How does a small helical protein grip a patch made mostly of loops, where hydrophobic side chains lie among exposed backbone groups, histidines and positive charges? It has to cover the greasy parts while offering partners to the polar groups it takes away from water. That is the problem posed by this site on a bacterial Rieske domain-containing protein.

The target sequence is: MWLKAIPTELSENEFRTVELNGQRVLIGRASKGYFAVLDVCSHQKLPLSDADGLPGRIHRDLLECPHHGAKFDPYTGQAKGLPAVRPIKALKVKEEDGFVWVCVEE

The starting design, an 85-residue minibinder, is: GLEHQIRLVMPDIEEWIRELAEENGLGESEARPFMSFVRKSRRFQDFMRELEEYIRNGGLEASYEELVENLDSLLEEDLEEFKRQ

Folding the sequences together gives this model.
Amino acid sequence: MWLKAIPTELSENEFRTVELNGQRVLIGRASKGYFAVLDVCSHQKLPLSDADGLPGRIHRDLLECPHHGAKFDPYTGQAKGLPAVRPIKALKVKEEDGFVWVCVEE
Amino acid sequence: GLEHQIRLVMPDIEEWIRELAEENGLGESEARPFMSFVRKSRRFQDFMRELEEYIRNGGLEASYEELVENLDSLLEEDLEEFKRQ
């Protein structure tokens, strides 16, 4: 189901977290546009968005986990750097009516 | 170093193995044997050599996708072989 998430106001390499249908979602913007992923790093299941005040980051079109430096393609969820060897969950997004919309299950 | 990088990766791989066991209906009594089966398999030993070489060569991003795909494939194959025994 498609849910209205945030206004289309992020700068490139910025992200924000929101709760959508009971799930914490990280929404960011990189060179190819907006993306959304569940805010769970596949390495040790910790938040991608924050490690005790150290934020995650978007750098060179990769989403970098703040805990141990795992890297992911934020559009596909694919692991792109150690220590992650499993993907994260990437969600479909669209821009409509000045908002970013995210497709969540159930 | 090499040993540090391996130490960071192994818990993630071990969790994946446990999840595969659970998803395929292996009970608690079979999860540990399956883990041991994977760790001793030729496929896993080959993967570990590839991982070590990847780390020694500076971790080229272009090679990482193939490395991760090989891990995924070997775990599925080991699961199928384990279930046939």
């Amino acid at each position: 189901m498609w849910l209205k998430a945030i206004p289309t106001e992020l700068s490139e390499n910025e992200f924000r977290t929101v709760e959508l249908n009971g799930q914490r979602v990280l929404i960011g913007r990189a060179s190819k546009g907006y993306f959304a992923v569940l805010d769970v790093c596949s390495h040790q299941k910790l938040p991608l968005s924050d490690a005790d005040g150290l934020p995650g980051r978007i750098h060179r079109d990769l989403l970098e986990c703040p805990h141990h430096g795992a890297k992911f393609d934020p559009y596909t969820g694919q692991a792109k750097g150690l220590p992650a060897v499993r993907p994260i969950k990437a969600l479909k997004v669209k821009e409509e009516d000045g908002f970013v919309w995210v497709c969540v299950e159930e | 170093g090499l040993e540090h990088q391996i130490r960071l990766v192994m818990p993630d791989i071990e969790e994946w193995i446990r999840e595969l066991a659970e998803e395929n209906g292996l009970g608690e009594s079979e999860a540990r044997p399956f883990m041991s089966f994977v760790r001793k398999s030729r496929r896993f030993q080959d993967f570990m050599r590839e991982l070590e070489e990847y780390i020694r060569n500076g971790g080229l991003e272009a090679s990482y996708e193939e490395l991760v795909e090989n891990l995924d494939s070997l775990l599925e194959e080991d699961l199928e072989e384990f279930k046939r025994q």

All structures and binding changes described here are computed predictions, and none has been measured.

At the start, the binder's helix 1 lies against target His43, His68, Leu82, Pro83, Val85 and Arg86. Helix 3 touches target Leu82, and helix 4 follows the target from Gln78 to Val85. Each candidate is made by editing the running best, initially the starting design. Target residues are always identified as such, and all others belong to the binder.

What does Y54I/V68I do, given that Tyr54 in helix 3 rests on target Leu82 and Val68 in helix 4 on target Val85? The candidate scores below the starting design and is dropped. Its placement on the target is uncertain, so contacts cannot explain the result, and neither edit can be singled out.

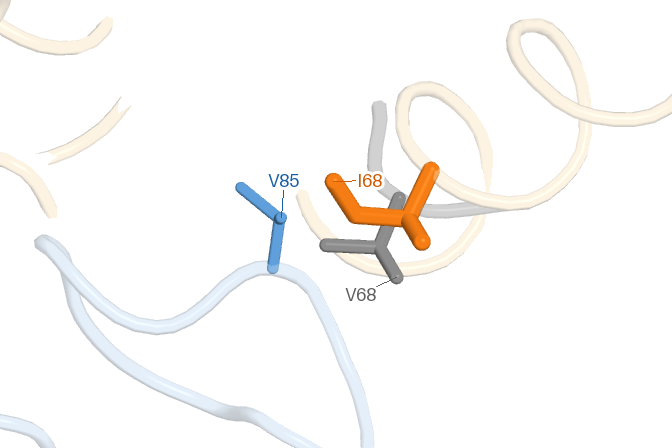
V68I is shown beside target Val85, with the old side chain in gray, the new one in orange and the target in blue. These views use one predicted model apiece and draw its polar contacts as dashes; some don't hold up in repeat predictions, and the text doesn't count them.

How does Q5M/D72Y fare, when Gln5 in helix 1 only grazes target Leu82 and Asp72 in helix 4 has no lasting target contact? The pair is predicted to be neutral and is not kept. No reliable bound arrangement emerges to show what the new side chains touch.

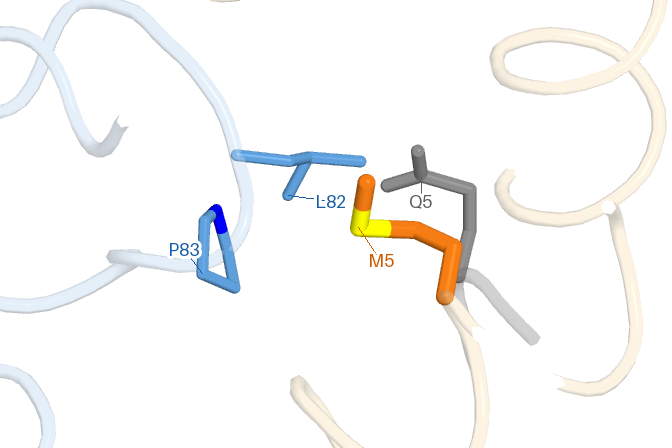
Q5M is shown with target Leu82 and Pro83.

What if V68Y alone replaces the valine lying against target Val85? The predicted effect is negative, so the starting design stays. Tyrosine may be too bulky for this spot, though the modelled complex is too uncertain to confirm that.

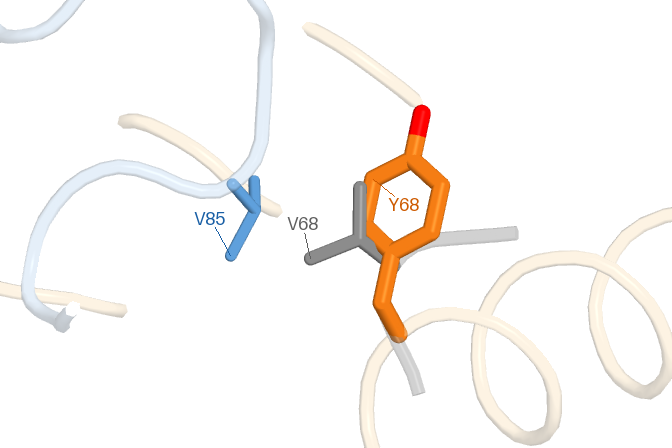
V68Y is shown beside target Val85.

What comes of Q5M/W16L/E61Q/E66A? In helix 1, Gln5 grazes target Leu82 and Trp16 covers target Val85 and Arg86. In helix 4, Glu61 brushes target Leu62 and Lys80, while Glu66 has no regular target partner. This candidate scores above the start and becomes the running best.

Met5 now lies against target Leu82 and Pro83, Leu16 touches only target Arg86, Gln61 hydrogen-bonds to the backbone of target Lys80, and Ala66 stays out of contact. Leu8 gains packing against target His43, and Asp12 adds a salt bridge and a backbone hydrogen bond with target Arg86. Meanwhile Leu51, Glu65 and Val68 lose their packing against target Leu82, Gln78 and Val85, respectively. Added hydrophobic cover and polar pairing may both help, but no single edit can take the credit.

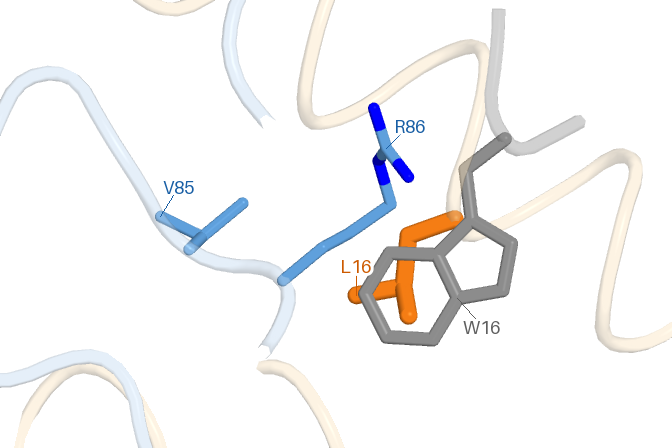
W16L is shown with target Val85 and Arg86.

What happens with Y64N, where Tyr64 in helix 4 spans target Ala79 through Leu82 and hydrogen-bonds to the backbone of target Ala84? The edit is predicted to impair binding and is discarded. Asn64 cannot be placed reliably, but such a short side chain presumably covers less of the loop than the ring does.

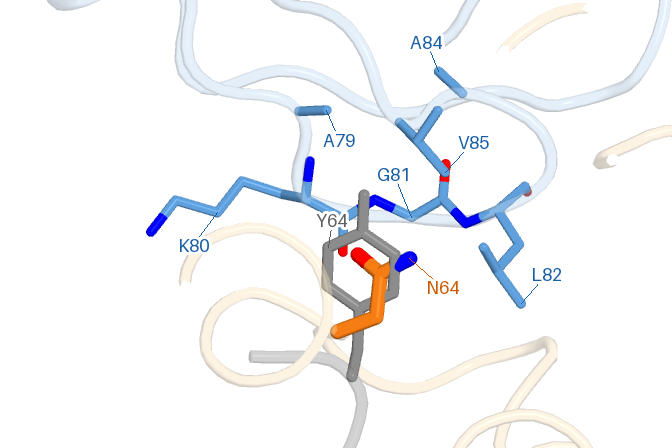
Y64N is shown with target Ala79 through Leu82, Ala84 and Val85.

How does E65D affect the design, given that Glu65 in helix 4 forms a salt bridge with target Lys80? It is predicted to be beneficial and is carried forward. Asp65 keeps the bridge, and Leu51 regains its contact with target Leu82. A shorter acid may give up less freedom of movement in making the same charge pair.

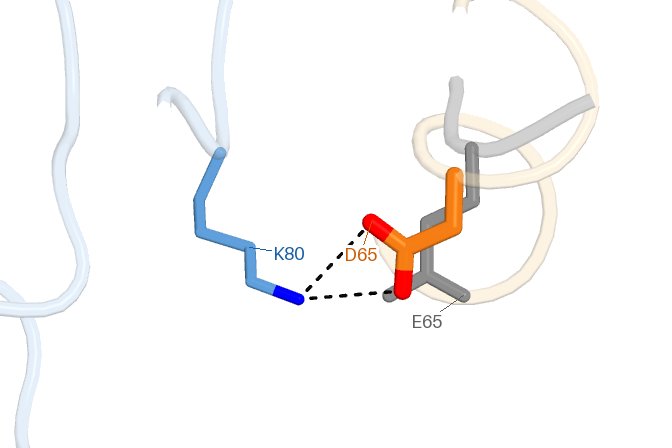
E65D is shown beside target Lys80.

With Asp65 next door, what does Y64N do to a design whose Tyr64 still spans target Ala79 through Leu82 and bonds to target Ala84? The candidate scores below the running best, so tyrosine stays. Asn64 hydrogen-bonds to the backbone of target Ala79 and Lys80 and touches target Lys80 and Gly81, but misses target Leu82 and Ala84. Asp65 and Val68 gain some packing, while Gln61 loses its hydrogen bond. The new bonds apparently do not repay what is lost.

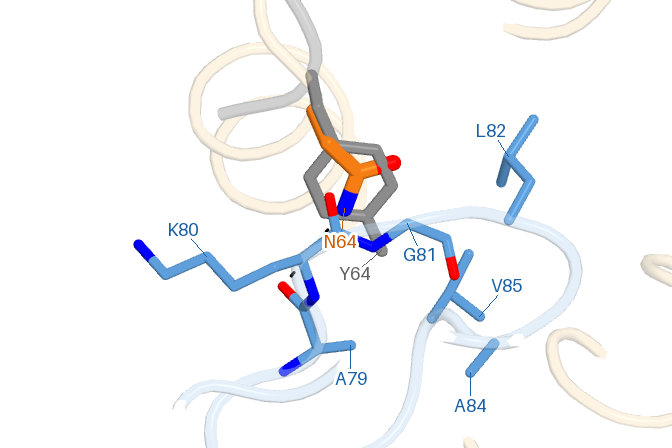
Y64N is shown against the target loop, including Ala79, Lys80 and Gly81.

What about I13F, at a helix 1 position where isoleucine only just reaches target Val85? It is predicted to be severely damaging and is rejected. No dependable complex results. One possibility is that the larger, rigid ring disturbs the binder's own packing or its seating on the target.

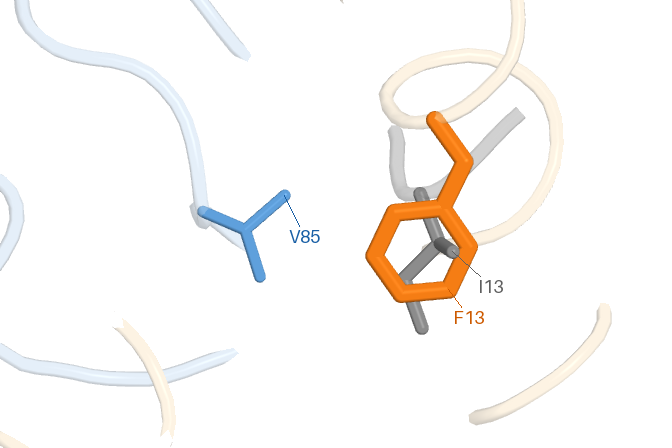
I13F is shown beside target Val85.

What follows from E19R, when Glu19 in helix 1 makes a salt bridge with target Arg86? The predicted effect is negative, and glutamate is retained. Arg19 finds no lasting partner on the target, probably because an attraction between opposite charges has given way to two positive groups.

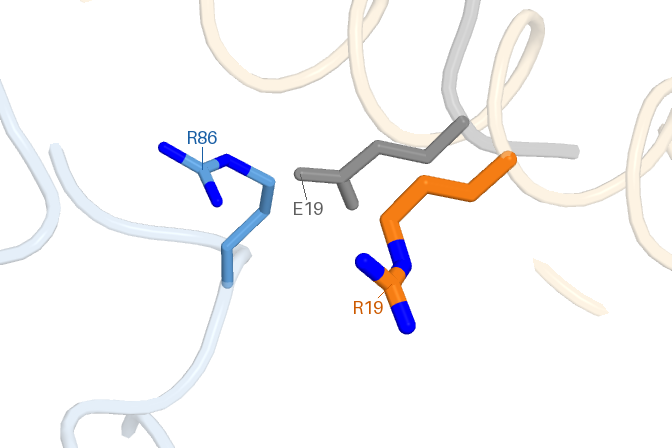
E19R is shown beside target Arg86.

How does I6L/D72Y turn out, given that neither Ile6 in helix 1 nor Asp72 in helix 4 consistently touches the target? The pair is predicted to improve binding, and both edits join the running best. Leu6 remains out of contact, whereas Tyr72 hydrogen-bonds to the backbone of target Val85. Tyrosine's longer reach is a plausible reason, but D72Y is predicted to be neutral alongside Q5M in the starting design, so Leu6 or the intervening edits may matter too.

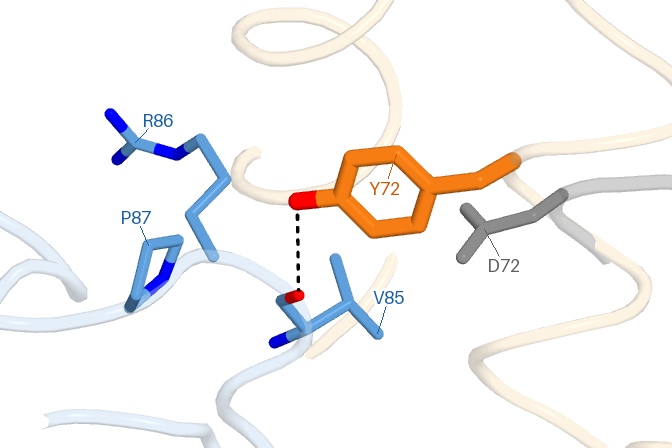
D72Y is shown with target Val85, Arg86 and Pro87.

What does Y64N do in this setting, where Tyr64 covers target Lys80, Gly81 and Leu82 and bonds to the backbone of target Ala84? It is predicted to be deleterious and is set aside. Asn64 touches target Lys80 and Gly81, bonding to the latter's backbone, and Leu67 meets target Leu82. However, Gln61 loses its hold on target Lys80, and Tyr72 its bond to target Val85. The ring thus seems to support neighbouring contacts as well as its own.

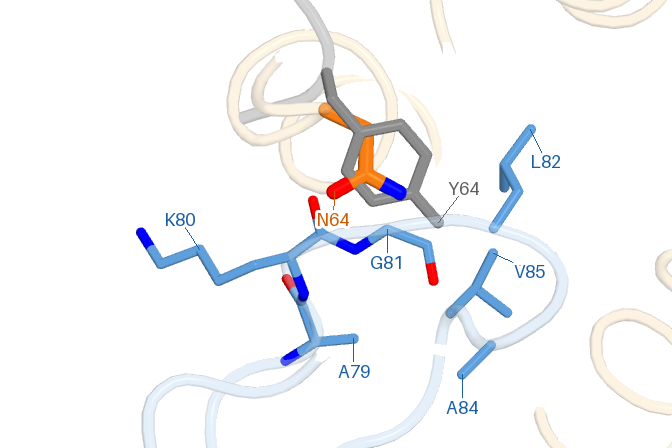
Y64N is shown near target Lys80, Gly81, Leu82 and Ala84.

Where does M48Y/V68I lead, with Met48 in helix 3 lacking a regular target contact and Val68 now just brushing target Val85? The pair is predicted to be tolerated without clear gain, and the running best is unchanged. Tyr48 stays off the target, Ile68 settles against target Val85, and Gln61 loses its packing against target Lys80. These small shifts may cancel.

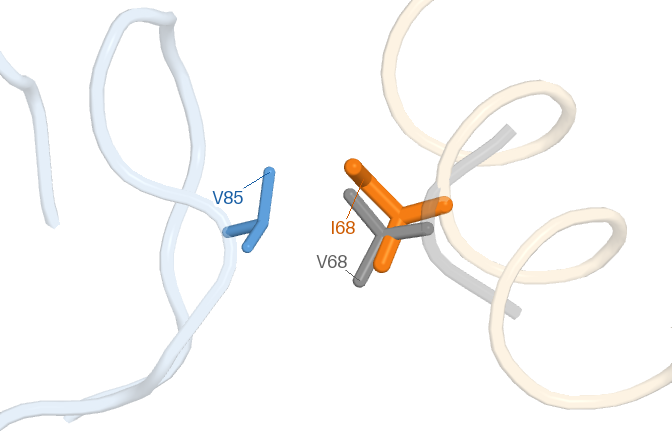
V68I is shown beside target Val85.

What is the effect of E15D/Y54F/Y64E/L71M? Glu15 in helix 1 lies against target Arg86, Tyr54 against target Leu82, and Leu71 in helix 4 against target Val85, while Tyr64 holds target Lys80 through Leu82 and Ala84. The candidate scores far below the running best and is dropped. Its binding geometry is unresolved. Losing the Tyr64 ring is a reasonable suspect given Y64N, though the other edits may contribute.

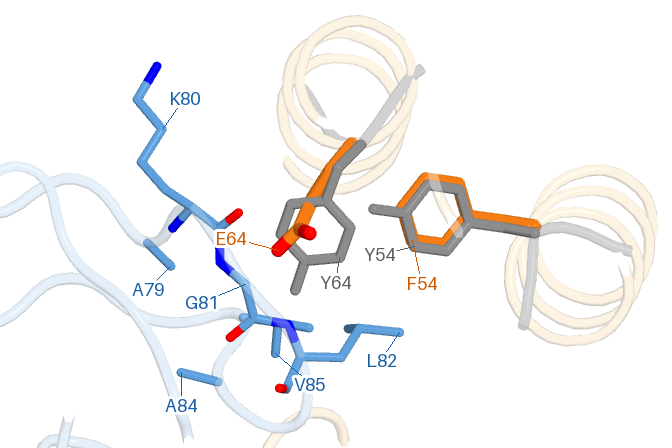
Y64E and Y54F are shown with target Ala79 through Leu82, Ala84 and Val85.

What does E69A bring, at a helix 4 glutamate with no persistent target contact? It is predicted to be neutral and is not adopted. Ala69 does not engage the target either, which suggests that this charge matters little to the interface.

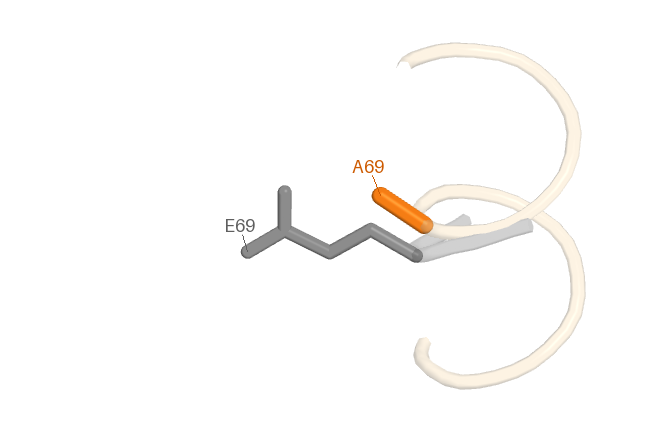
E69A is shown with no target residue near enough to draw.

How does L8M/V9D/E15M/V68I compare? In helix 1, Leu8 nestles against target His43, His68 and Pro83, Val9 against target Leu82 and Pro83, and Glu15 against target Arg86. Val68 skims target Val85. The predicted effect is strongly negative, and none of the edits is kept. The new contacts cannot be assigned with confidence. Pressing a charged Asp9 onto a hydrophobic surface would probably be costly, but that edit is not tested alone.

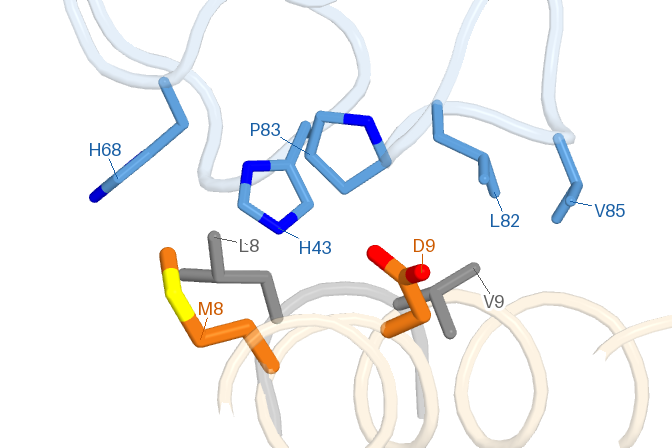
L8M and V9D are laid onto the earlier design's pose, with target His43, His68, Leu82, Pro83 and Val85.

What about L8M by itself, given that Leu8 touches target His43, His68 and Pro83 and also makes a backbone hydrogen bond to target His43? It scores below the running best, so leucine stays. Met8 preserves the hydrogen bond and the contacts with target His68 and Pro83, but loses the packing against target His43. Branched leucine may fill this space better than a flexible, unbranched chain.

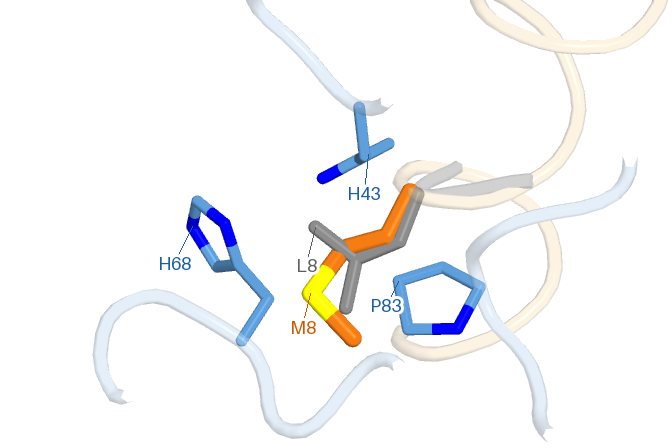
L8M is shown with target His43, His68 and Pro83.

What happens when L16A trims the helix 1 leucine resting on target Arg86? The edit is predicted to be advantageous and enters the running best. Ala16 still touches target Arg86, while Ile55 loses contact with target Leu82, so the contacts do not explain the gain. Alanine favors helices and might also leave the target's arginine more room beside the binder's acids.

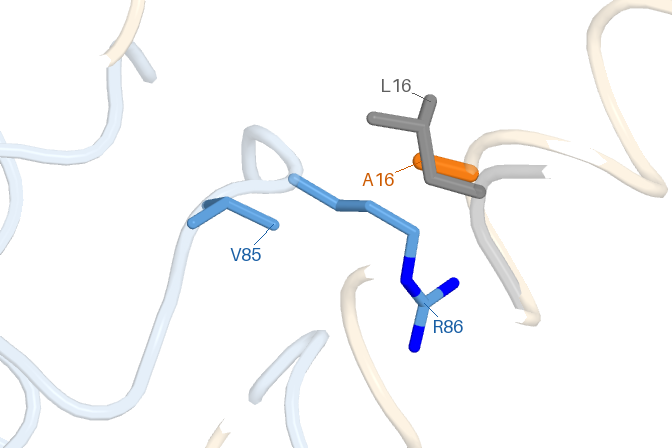
L16A is shown with target Val85 and Arg86.

How does V9F/E19K fare, where Val9 meets target Leu82 and Pro83 and Glu19 pairs with target Arg86? It is predicted to impair binding greatly and is discarded. There is no trustworthy structure to inspect. The charge reversal echoes E19R, and phenylalanine may crowd the target loop, but their shares cannot be separated.

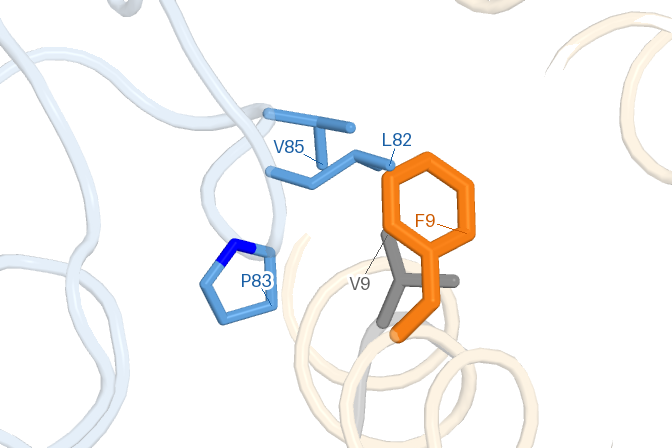
V9F is shown with target Leu82, Pro83 and Val85.

What if L8F puts a ring where leucine meets target His43, His68 and Pro83? The candidate scores below the running best and is not kept. Phe8 retains all those partners and the backbone hydrogen bond, so the contacts offer no explanation. Taken with L8M, the result suggests that leucine's particular shape matters here.

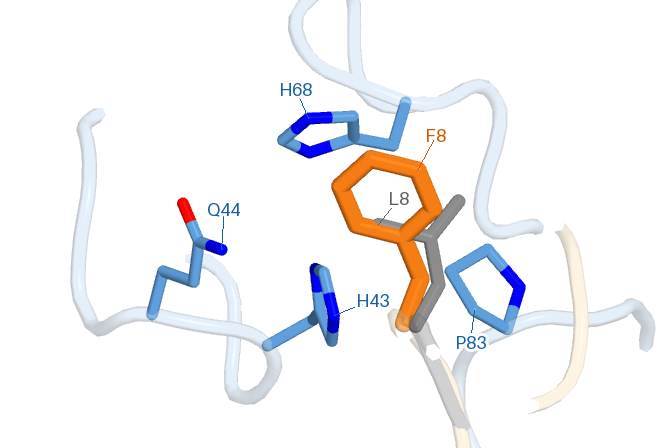
L8F is shown with target His43, Gln44, His68 and Pro83.

The best design overall carries Q5M/I6L/W16A/E61Q/E65D/E66A/D72Y. It scores far above the start, and its interface is predicted with confidence.

Its sequence is: GLEHMLRLVMPDIEEAIRELAEENGLGESEARPFMSFVRKSRRFQDFMRELEEYIRNGGLQASYDALVENLYSLLEEDLEEFKRQ

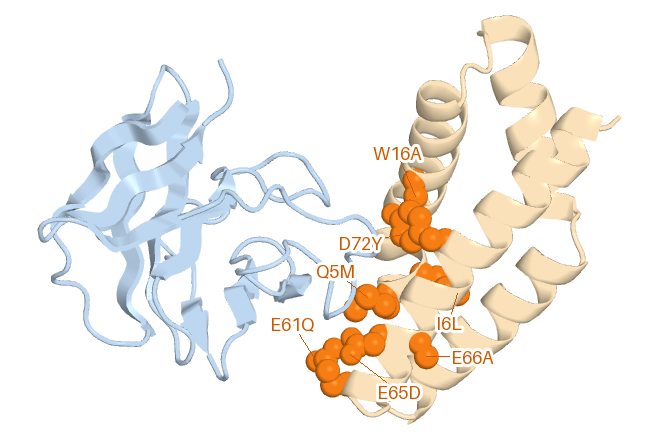
The whole final complex is shown with the target in pale blue, the binder in pale orange and the side chains that differ from the start as orange spheres.

What, then, does this target want from a binder? The predictions favor hydrophobic side chains of moderate size along helix 1: Met5 and Val9 against target Leu82 and Pro83, Leu8 against target His43, His68 and Pro83, and Ile13 against target Val85. Around target Arg86 they favor acids, with Asp12 and Glu19 forming salt bridges and Glu15 alongside, plus a small alanine at position 16.

On helix 4, they favor Tyr64, whose ring covers target Lys80 through Leu82 and which also bonds to the backbone of target Ala84, and the short acid Asp65 opposite target Lys80. Gln61 and Tyr72 add hydrogen bonds to the target backbone, while Leu71 and helix 3's Tyr54 cover target Val85 and Leu82, respectively, although none of these four is tested alone.

The predictions argue against giving up the ring at binder position 64, placing a positive charge at 19, introducing aromatic bulk at 8, 13 or 68, or exchanging Leu8 for methionine. Less directly, since the evidence comes from combined edits, they also discourage a charged or bulky side chain at position 9.